# A nanobody on an SRPBCC family protein: notes on the interface

The target is an SRPBCC family protein from Alphaproteobacteria, and the sequence used may be one domain of it. The binder is a nanobody of 116 residues, numbered sequentially along the chain. Structures and binding changes alike are computed here; no experiment has confirmed any of them.

Target sequence: MTTIQKTVRINADIDSVWAKISDTAGISNLIGFLASSVQNGDTRTCTLDQGGELVEKIISVDPKLKRVMYSITKSPLNMEFHAASMQVNETENGSELVWTVDLLPPESVEHMEPMLAGACADMETTLAS

Starting binder sequence: EVQLVESGGGLVQAGGSLRLFCAASGFDVSKVVIAWLRQAPGKRREWVALILRNGQTFYADSVKDRFTISRDNAKNTVSLQMNSLKPEDTAIYFCARFLGFRITLWGQGTQVTVSS

Folding the sequences together gives this model.
């Protein structure tokens, strides 16, 4: 399986969560292992707190769908393919983020999934603040 | 030499408990992310639990509230307490070191078998 999907429940209204998710340049404010994030046009470069960097292309920010799509184009992982979406939805008691990541080769899943889980745990708090 | 060595595996009845240990040498476990992963027969290896440098812990949904990862900086070890074990927890358990987004070191694995 080459798809990872995580759902984050957030105790905040959808407009406040979307404001943070749609501010793509500010991603390092949401995820603790990102030391910094700089965006120039559609290219986002994140520095990892453990060393190394991610270079990402922001593919779409859709306020009607409340969805961001991006791709990692350079990382410490040697991936053949990566595409990810962050979908914000309203829920009965707040909001949720559905974070879907498709990647190749399949062996990249065991590297990516634990780190994605850590990012989701951070976002449960940082998206609600 | 830089290595991770797992221990504590064995045979246990369903509903029982087991504690796994991961001993590190050649580096400080508090300076890296450590995870437990497992591989059941015929399945891909999957993550189970991780502990960040700052001590935060995270768990796969399948083990949440049953497993606890912890770190002993004085002994340079990471452990996995496994409670309420089920037959589907049967697997080879590995500890792994992350640097950045990449696993850079694996242990040899320890077998856990849960009988019904």
């Amino acid at each position: 399986m080459t798809t990872i999907q995580k759902t984050v429940r957030i105790n905040a209204d959808i407009d406040s969560v979307w404001a943070k998710i749609s501010d793509t340049a500010g991603i390092s404010n949401l995820i603790g292992f990102l030391a910094s994030s700089v965006q120039n046009g559609d290219t986002r470069t994140c520095t990892l707190d453990q060393g190394g960097e991610l270079v990402e292309k922001i593919i779409s920010v859709d306020p009607k769908l409340k969805r961001v799509m991006y791709s990692i184009t350079k990382s410490p992982l040697n991936m053949e393919f990566h595409a990810a979406s962050m979908q914000v939805n309203e829920t009965e008691n707040g909001s949720e983020l559905v974070w879907t990541v498709d990647l190749l080769p399949p062996e990249s899943v065991e590297h990516m999934e634990p780190m994605l889980a850590g990012a989701c745990a951070d976002m449960e708090t940082t998206l609600a603040s | 030499e830089v290595q991770l060595v797992e221990s504590g595996g064995g045979l246990v009845q369903a509903g029982g408990s087991l504690r796994l240990f991961c001993a590190a040498s050649g580096f400080d476990v508090s300076k890296v992310v450590i995870a437990w992963l497992r591989q059941a027969p015929g399945k891909r290896r999957e993550w189970v639990a991780l502990i960040l440098r700052n001590g935060q812990t995270f768990y796969a949904d399948s083990v949440k509230d049953r497993f606890t990862i912890s770190r002993d900086n004085a002994k340079n070890t990471v452990s996995l307490q496994m409670n309420s074990l089920k037959p589907e927890d049967t697997a080879i358990y590995f500890c792994a070191r992350f640097l950045g987004f990449r696993i850079t070191l694996w242990g040899q694995g320890t077998q856990v078998t849960v009988s019904s």

In the starting model, the nanobody leans on one target helix with its framework and CDR2, while CDR3 reaches hydrophobic residues in the target's loops and strands. Among the framework residues, Arg45 forms a salt bridge with target Glu110, Trp47 lies against Glu113, Pro114 and Ala117, and Trp106 touches Glu110. From CDR2, Leu50 meets Pro114, Phe58 covers Gly118 and Ala121, and Arg53 pairs with the acidic Asp49. In CDR3, Phe98 contacts His111, Pro114 and Met115, Phe101 sits among Phe33, Leu48, Leu54, Leu77, Met112 and Met115, and Ile103 lies by Glu110 and His111.

Each mutant below is compared with the parent sequence, meaning the best design so far.

## Around target Asp49 and Gln50

Mutant 1 carries V33Q/R53N, one substitution in CDR1 and one in CDR2. The pair is predicted to leave binding to the target about as it was, so the parent sequence stays. In the parent, Val33 only grazes target Gln50, while the Arg53 side chain forms a salt bridge with Asp49, hydrogen-bonds to that residue's backbone and touches Gln50. In the mutant, Gln33 remains marginal, near Gln50 and Met115, and Asn53 has a hydrogen bond to Gln50 in place of the charge pairing. Binder Arg44 also picks up target Met1, while Gly100 loses its backbone hydrogen bond to Gln50. A plausible reading is that the new polar contacts roughly offset the lost charge pair, though the two substitutions cannot be separated.

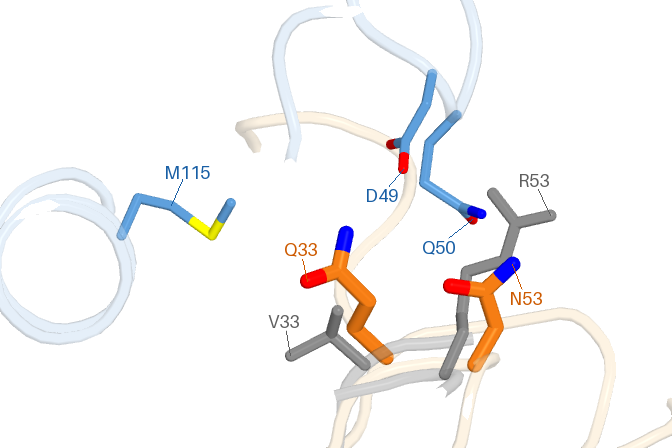
Close-up of V33Q/R53N near target Asp49, Gln50 and Met115, with the old side chains gray, the new ones orange and the target's residues blue. In every panel, a dashed line is a polar contact in that particular model; the discussion ignores those that don't recur across predictions.

Mutant 2 is G100N, in CDR3. If tested, it should come out level with the parent sequence, and it is not carried forward. Gly100 offers the target only a backbone hydrogen bond to Gln50. Asn100 does more on paper: it lies against Leu48 and Gln50, and its side chain hydrogen-bonds to the backbone of Gln50 and Gly51. Elsewhere, binder Arg53 loses its hydrogen bond to the Asp49 backbone, and Arg102 moves from Leu77 to Pro76. These losses may cancel the local gain, which would explain why a richer set of contacts at position 100 brings no predicted benefit.

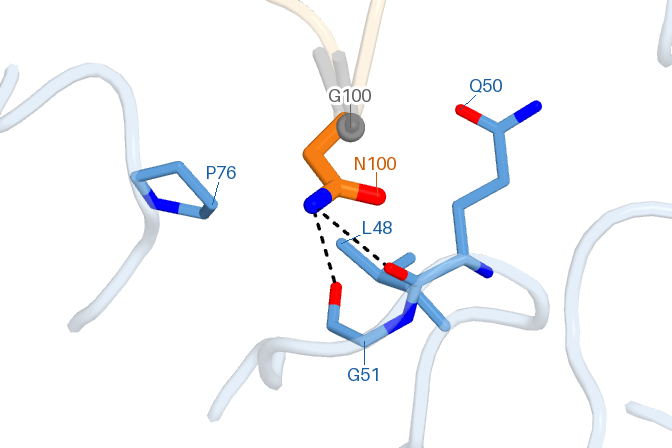
Close-up of G100N with target Leu48, Gln50, Gly51 and Pro76.

Mutant 3 combines V33L in CDR1 with I103V in CDR3. The modeled complex suggests that this pair loosens binding to the target by a large margin, and the parent sequence stands. In the parent, Val33 makes only slight contact with Gln50, whereas Ile103 lies against target Glu110 and His111 and gives His111 a backbone hydrogen bond. The model finds no reliable placement for the mutant, so there are no new contacts to compare. Valine is smaller than isoleucine and would cover less of the target at position 103, which may contribute. That remains a guess, since Leu33 came along with it.

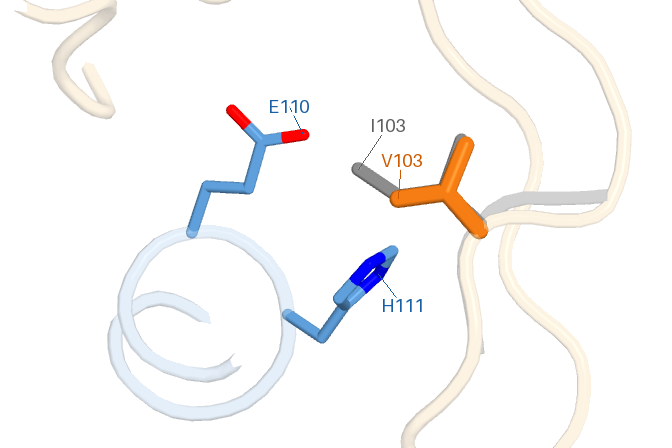
Close-up of I103V with target Glu110 and His111.

## The hydrophobic patch at target Phe33, Leu48 and Leu77

Mutant 4 is F101I, in CDR3. Modeling suggests that with this substitution the binder gains affinity for the target, and Ile101 is carried forward. Phe101 touches six hydrophobic target residues: Phe33, Leu48, Leu54, Leu77, Met112 and Met115. Ile101 keeps Phe33, Leu48, Leu77 and Met115 but gives up Leu54 and Met112. In the same model, binder Lys31 gains a backbone hydrogen bond to Gln50, while Arg53 loses its hydrogen bond to the Asp49 backbone. The predicted gain therefore comes with fewer contacts at position 101 itself. Perhaps a smaller aliphatic side chain fits this greasy patch more comfortably than a bulky aromatic ring.

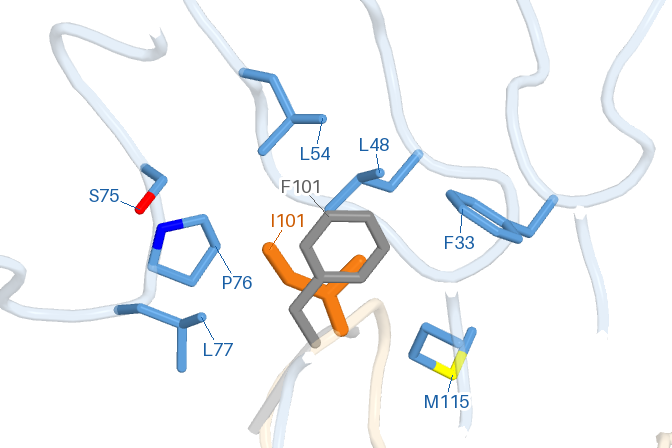
Close-up of F101I with target Phe33, Leu48, Leu54, Leu77 and Met115 among the residues drawn.

Mutant 5 carries K31R, in CDR1. This substitution is predicted to leave binding to the target as it is, and Lys31 is kept. Before and after, the residue's one listed contact is a hydrogen bond from its own backbone to target Gln50. Lysine and arginine are both positively charged, and neither side chain has a listed contact, so it is unsurprising that the swap goes unnoticed.

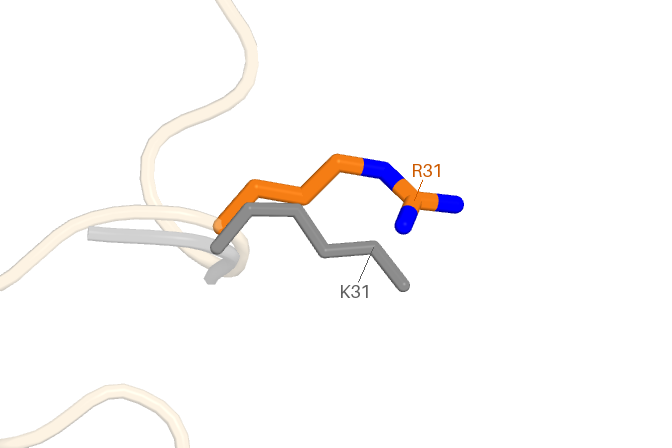
Close-up of K31R, with no target residue close enough to be drawn.

Mutant 6 pairs F98V with R102F, both in CDR3. If tested, it should come out far behind the parent sequence, which is retained. Phe98 rests against target His111, Pro114 and Met115, and Arg102 lies along Leu77. The mutant has no trustworthy modeled pose, so its own contacts cannot be read. Valine is much smaller than phenylalanine and may leave the surface around Pro114 and Met115 poorly covered. The new Phe102 could equally be at fault, and nothing here tells the two apart.

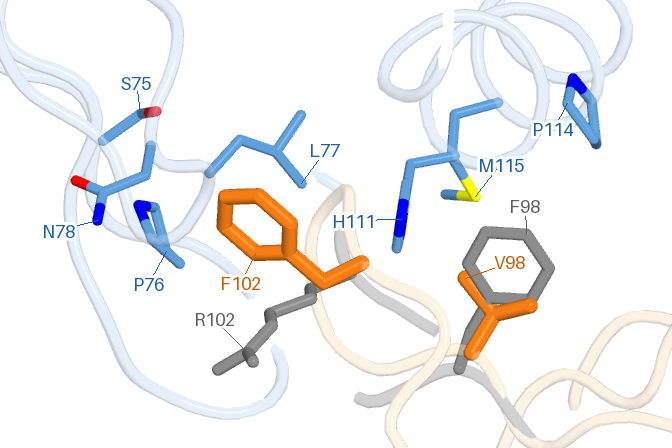
Close-up of F98V/R102F laid onto the earlier design's pose, with target Leu77, His111, Pro114 and Met115 among the residues drawn.

## From CDR1 to the target helix at Ala117, Gly118 and Ala121

Mutant 7 joins V33Y in CDR1 to F58M in CDR2. The modeled complex suggests that the pair tightens binding to the target, and both substitutions enter the parent sequence. Val33 made only marginal contact with Gln50; Tyr33 now touches target Phe33 and Met115 and hydrogen-bonds to Asp49. At position 58, phenylalanine covered Gly118 and Ala121, and methionine covers these plus Ala117. Binder Arg44 also gains contact with Pro106. A flexible, unbranched methionine may follow a surface of small helix residues well, but the model gives no way to divide the credit between positions 33 and 58.

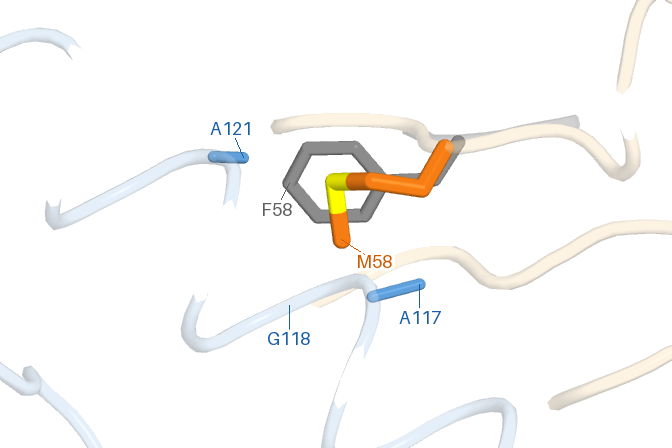
Close-up of F58M with target Ala117, Gly118 and Ala121.

Mutant 8 is F98I, in CDR3. Modeling suggests that the binder retains its affinity for the target, and Phe98 stays in the parent sequence. Phenylalanine contacts His111, Pro114 and Met115; isoleucine holds on to Pro114 and Met115 but lets go of His111. Both side chains are hydrophobic, and that shared character may be enough for the Pro114 and Met115 surface.

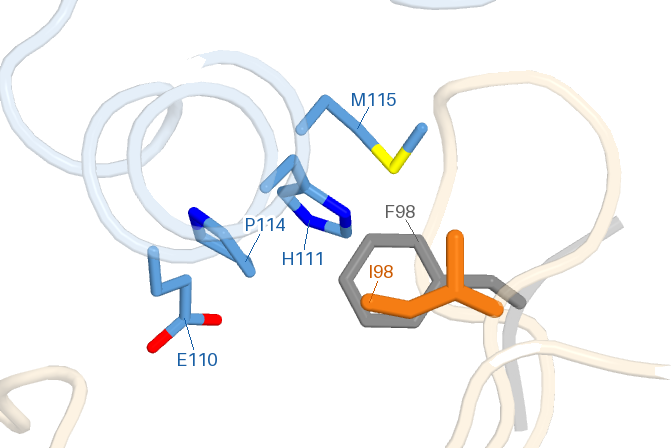
Close-up of F98I with target Glu110, His111, Pro114 and Met115.

Mutant 9 carries G100W/I103T, both in CDR3. The pair is predicted to weaken binding to the target severely, and neither substitution is kept. In the parent, Gly100 sits lightly near Leu48, Gln50, Gly51 and Met115, and Ile103 contacts Glu110 and His111 while its backbone hydrogen-bonds to His111. No dependable pose emerges for the mutant. Tryptophan is far larger than glycine and may not fit where the chains already run close together. Threonine is also smaller and more polar than isoleucine, so blame cannot be assigned to either position alone.

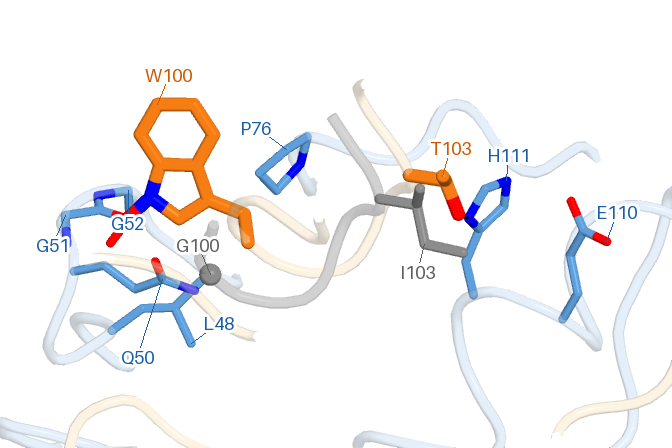
Close-up of G100W/I103T with target Leu48, Gln50, Glu110 and His111 among the residues drawn.

## CDR2 against the target helix

Mutant 10 combines Q56T and M58V, both in CDR2. If tested, it should come out ahead of the parent sequence, and both substitutions are carried forward. Gln56 had only fringe contact with Ala121 and Asp122, and Thr56 keeps a similarly slight touch on Ala121. Met58 covered Ala117, Gly118 and Ala121; Val58 retains the first two. Nearby, binder Leu52 now reaches Gly118. A compact hydrophobic side chain may suit a helix face built from alanine and glycine, although Thr56 could share in the effect.

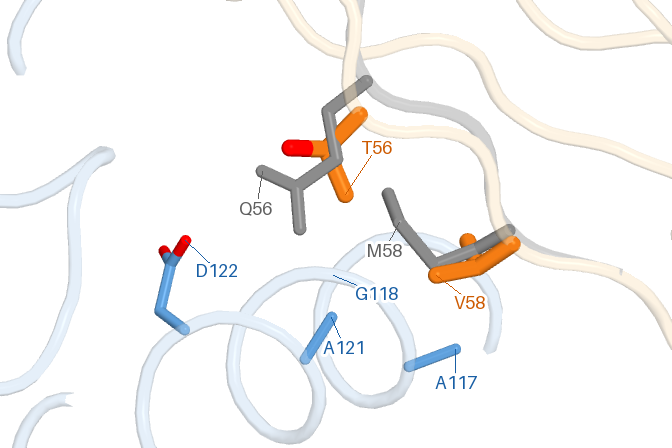
Close-up of Q56T/M58V with target Ala117, Gly118, Ala121 and Asp122.

Mutant 11 carries L50V in CDR2 and G100A in CDR3. The modeled complex suggests that the two together do not change binding to the target, so the parent sequence remains. Val50 keeps the contact with Pro114 that Leu50 made. Ala100 lies against Leu48, where Gly100 had only light contact with Leu48, Gln50 and Met115. Set against that, binder Arg44 loses a salt bridge with Glu107, Val58 loses Gly118 and Ile101 loses Pro76. Both substitutions are small and stay nonpolar, which fits the muted outcome.

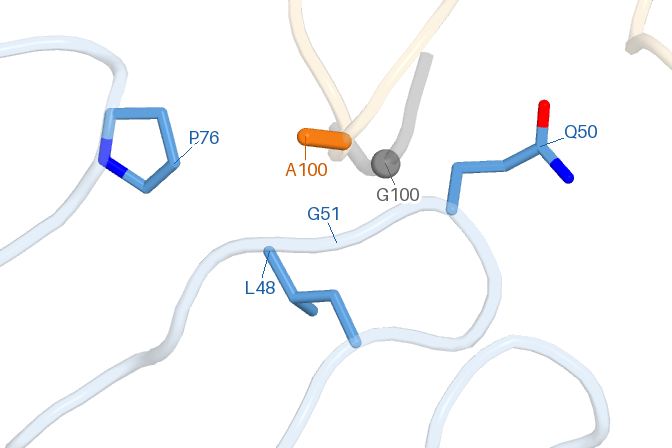
Close-up of G100A with target Leu48, Gln50, Gly51 and Pro76.

## CDR1 and CDR3 over the target's loops

Mutant 12 is Y33S, in CDR1. Modeling suggests that the binder retains its affinity for the target, and Tyr33 stays by default. The tyrosine touches target Phe33 and Met115 and hydrogen-bonds to Asp49, whereas Ser33 has no lasting contact with the target. Binder Leu52 gains Met115, and Arg44 loses its salt bridge with Glu107. The contacts alone do not explain why so much can vanish at no predicted cost. They do suggest that Tyr33 matters less than its contacts imply, which leaves its share in mutant 7 uncertain.

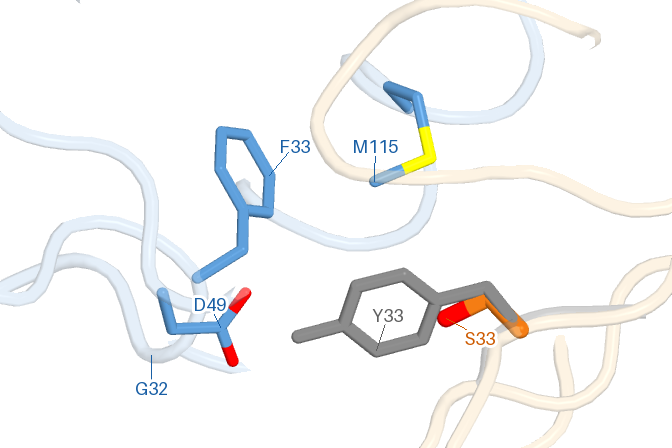
Close-up of Y33S with target Gly32, Phe33, Asp49 and Met115.

Mutant 13 joins T56I in CDR2 to I101F in CDR3. The pair is predicted to weaken binding to the target, and the parent sequence is unchanged. Ile56 is as peripheral as Thr56, near Ala121 and Asp122. Phe101 keeps target Phe33, Leu48, Leu54 and Met115 and gains Met112, but loses Pro76 and Leu77; binder Arg44 also loses Glu107. The result agrees with mutant 4, where isoleucine was favored over phenylalanine at position 101, and size may again be the reason. Ile56 could still have contributed.

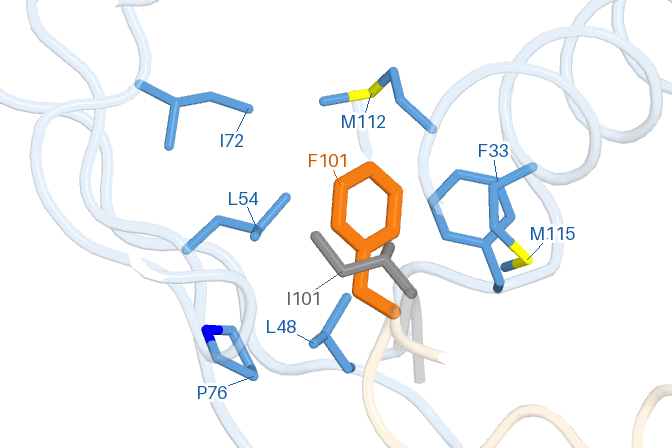
Close-up of I101F with target Phe33, Leu48, Leu54, Pro76, Met112 and Met115 among the residues drawn.

Mutant 14 is L99Q, in CDR3. If tested, it should come out level with the parent sequence, and Leu99 is kept. Leucine and glutamine both make only passing contact with target Gln50. With so little touching the target, the change from a nonpolar to a polar side chain probably has little to act on.

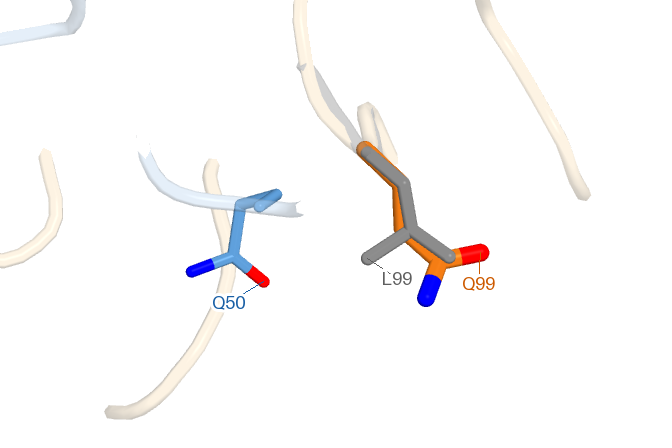
Close-up of L99Q with target Gln50.

Mutant 15 carries V32Y, in CDR1. The modeled complex suggests that this substitution tightens binding to the target, and Tyr32 joins the parent sequence. Val32 merely skimmed Gln50, while Tyr32 lies firmly against it. Some contacts disappear elsewhere: Tyr33 loses its hydrogen bond to Asp49, Val58 loses Gly118 and Ile103 loses Glu110. Tyrosine's larger, partly polar side chain may cover the polar Gln50 better than valine can. Because the substitution was made alone, the predicted gain belongs to it.

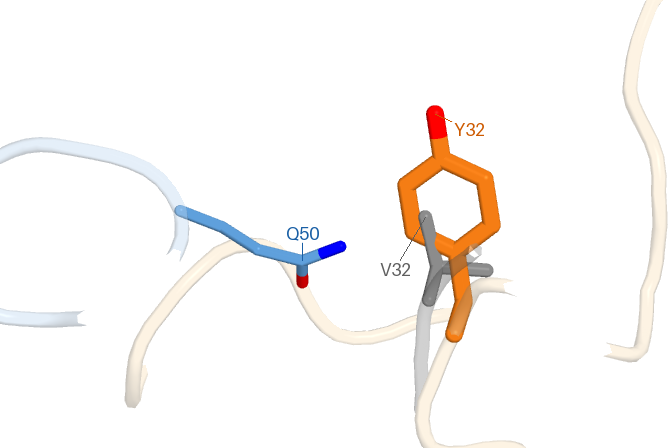
Close-up of V32Y with target Gln50.

## The final interface

The best design overall is the parent sequence as it stands after V32Y. It differs from the starting binder by V32Y/V33Y/Q56T/F58V/F101I and is predicted to bind far better.

Final binder sequence: EVQLVESGGGLVQAGGSLRLFCAASGFDVSKYYIAWLRQAPGKRREWVALILRNGTTVYADSVKDRFTISRDNAKNTVSLQMNSLKPEDTAIYFCARFLGIRITLWGQGTQVTVSS

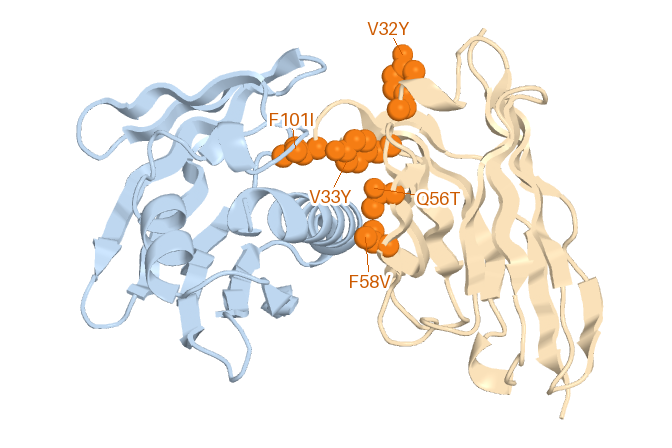
The whole final complex, with the target pale blue, the binder pale orange and the side chains that differ from the start shown as orange spheres.

## What this target wants from a binder

The predictions favor a hydrophobic core flanked by charge. At position 101, facing target Phe33, Leu48, Leu77 and Met115, they favor isoleucine over phenylalanine: the single substitution points that way, and the reverse change, made with T56I, agrees. At position 98, against Pro114 and Met115, phenylalanine and isoleucine serve equally well; valine appeared only in a failing pair. Ile103, beside His111, looks worth keeping, since both mutants that changed it fared very badly, though each carried a second substitution.

Over Gln50, tyrosine at position 32 is the clearest single gain in CDR1. Position 33 is more forgiving, as serine there matches tyrosine. At position 58, facing Ala117 and Gly118, the predictions lean toward a compact aliphatic residue such as valine, with the caution that each step there came with another change. Position 100 accepts glycine or asparagine, and alanine alongside L50V, but tryptophan is best avoided until it has been tried alone.

Around the edge, Arg45 and Arg44 face the acidic Glu110 and Glu107, and Arg53 faces Asp49. Positive charge makes sense there, yet neither framework arginine was varied, and R53N, paired with V33Q, cost nothing in the predictions. Trp47 and Trp106 were likewise never changed, so their importance is inferred from contacts alone. Positions 31 and 99 tolerate the swaps tried and offer little leverage. The broadest lesson is that a longer list of contacts does not guarantee a better design: the fit of each side chain to its patch seems to count for more.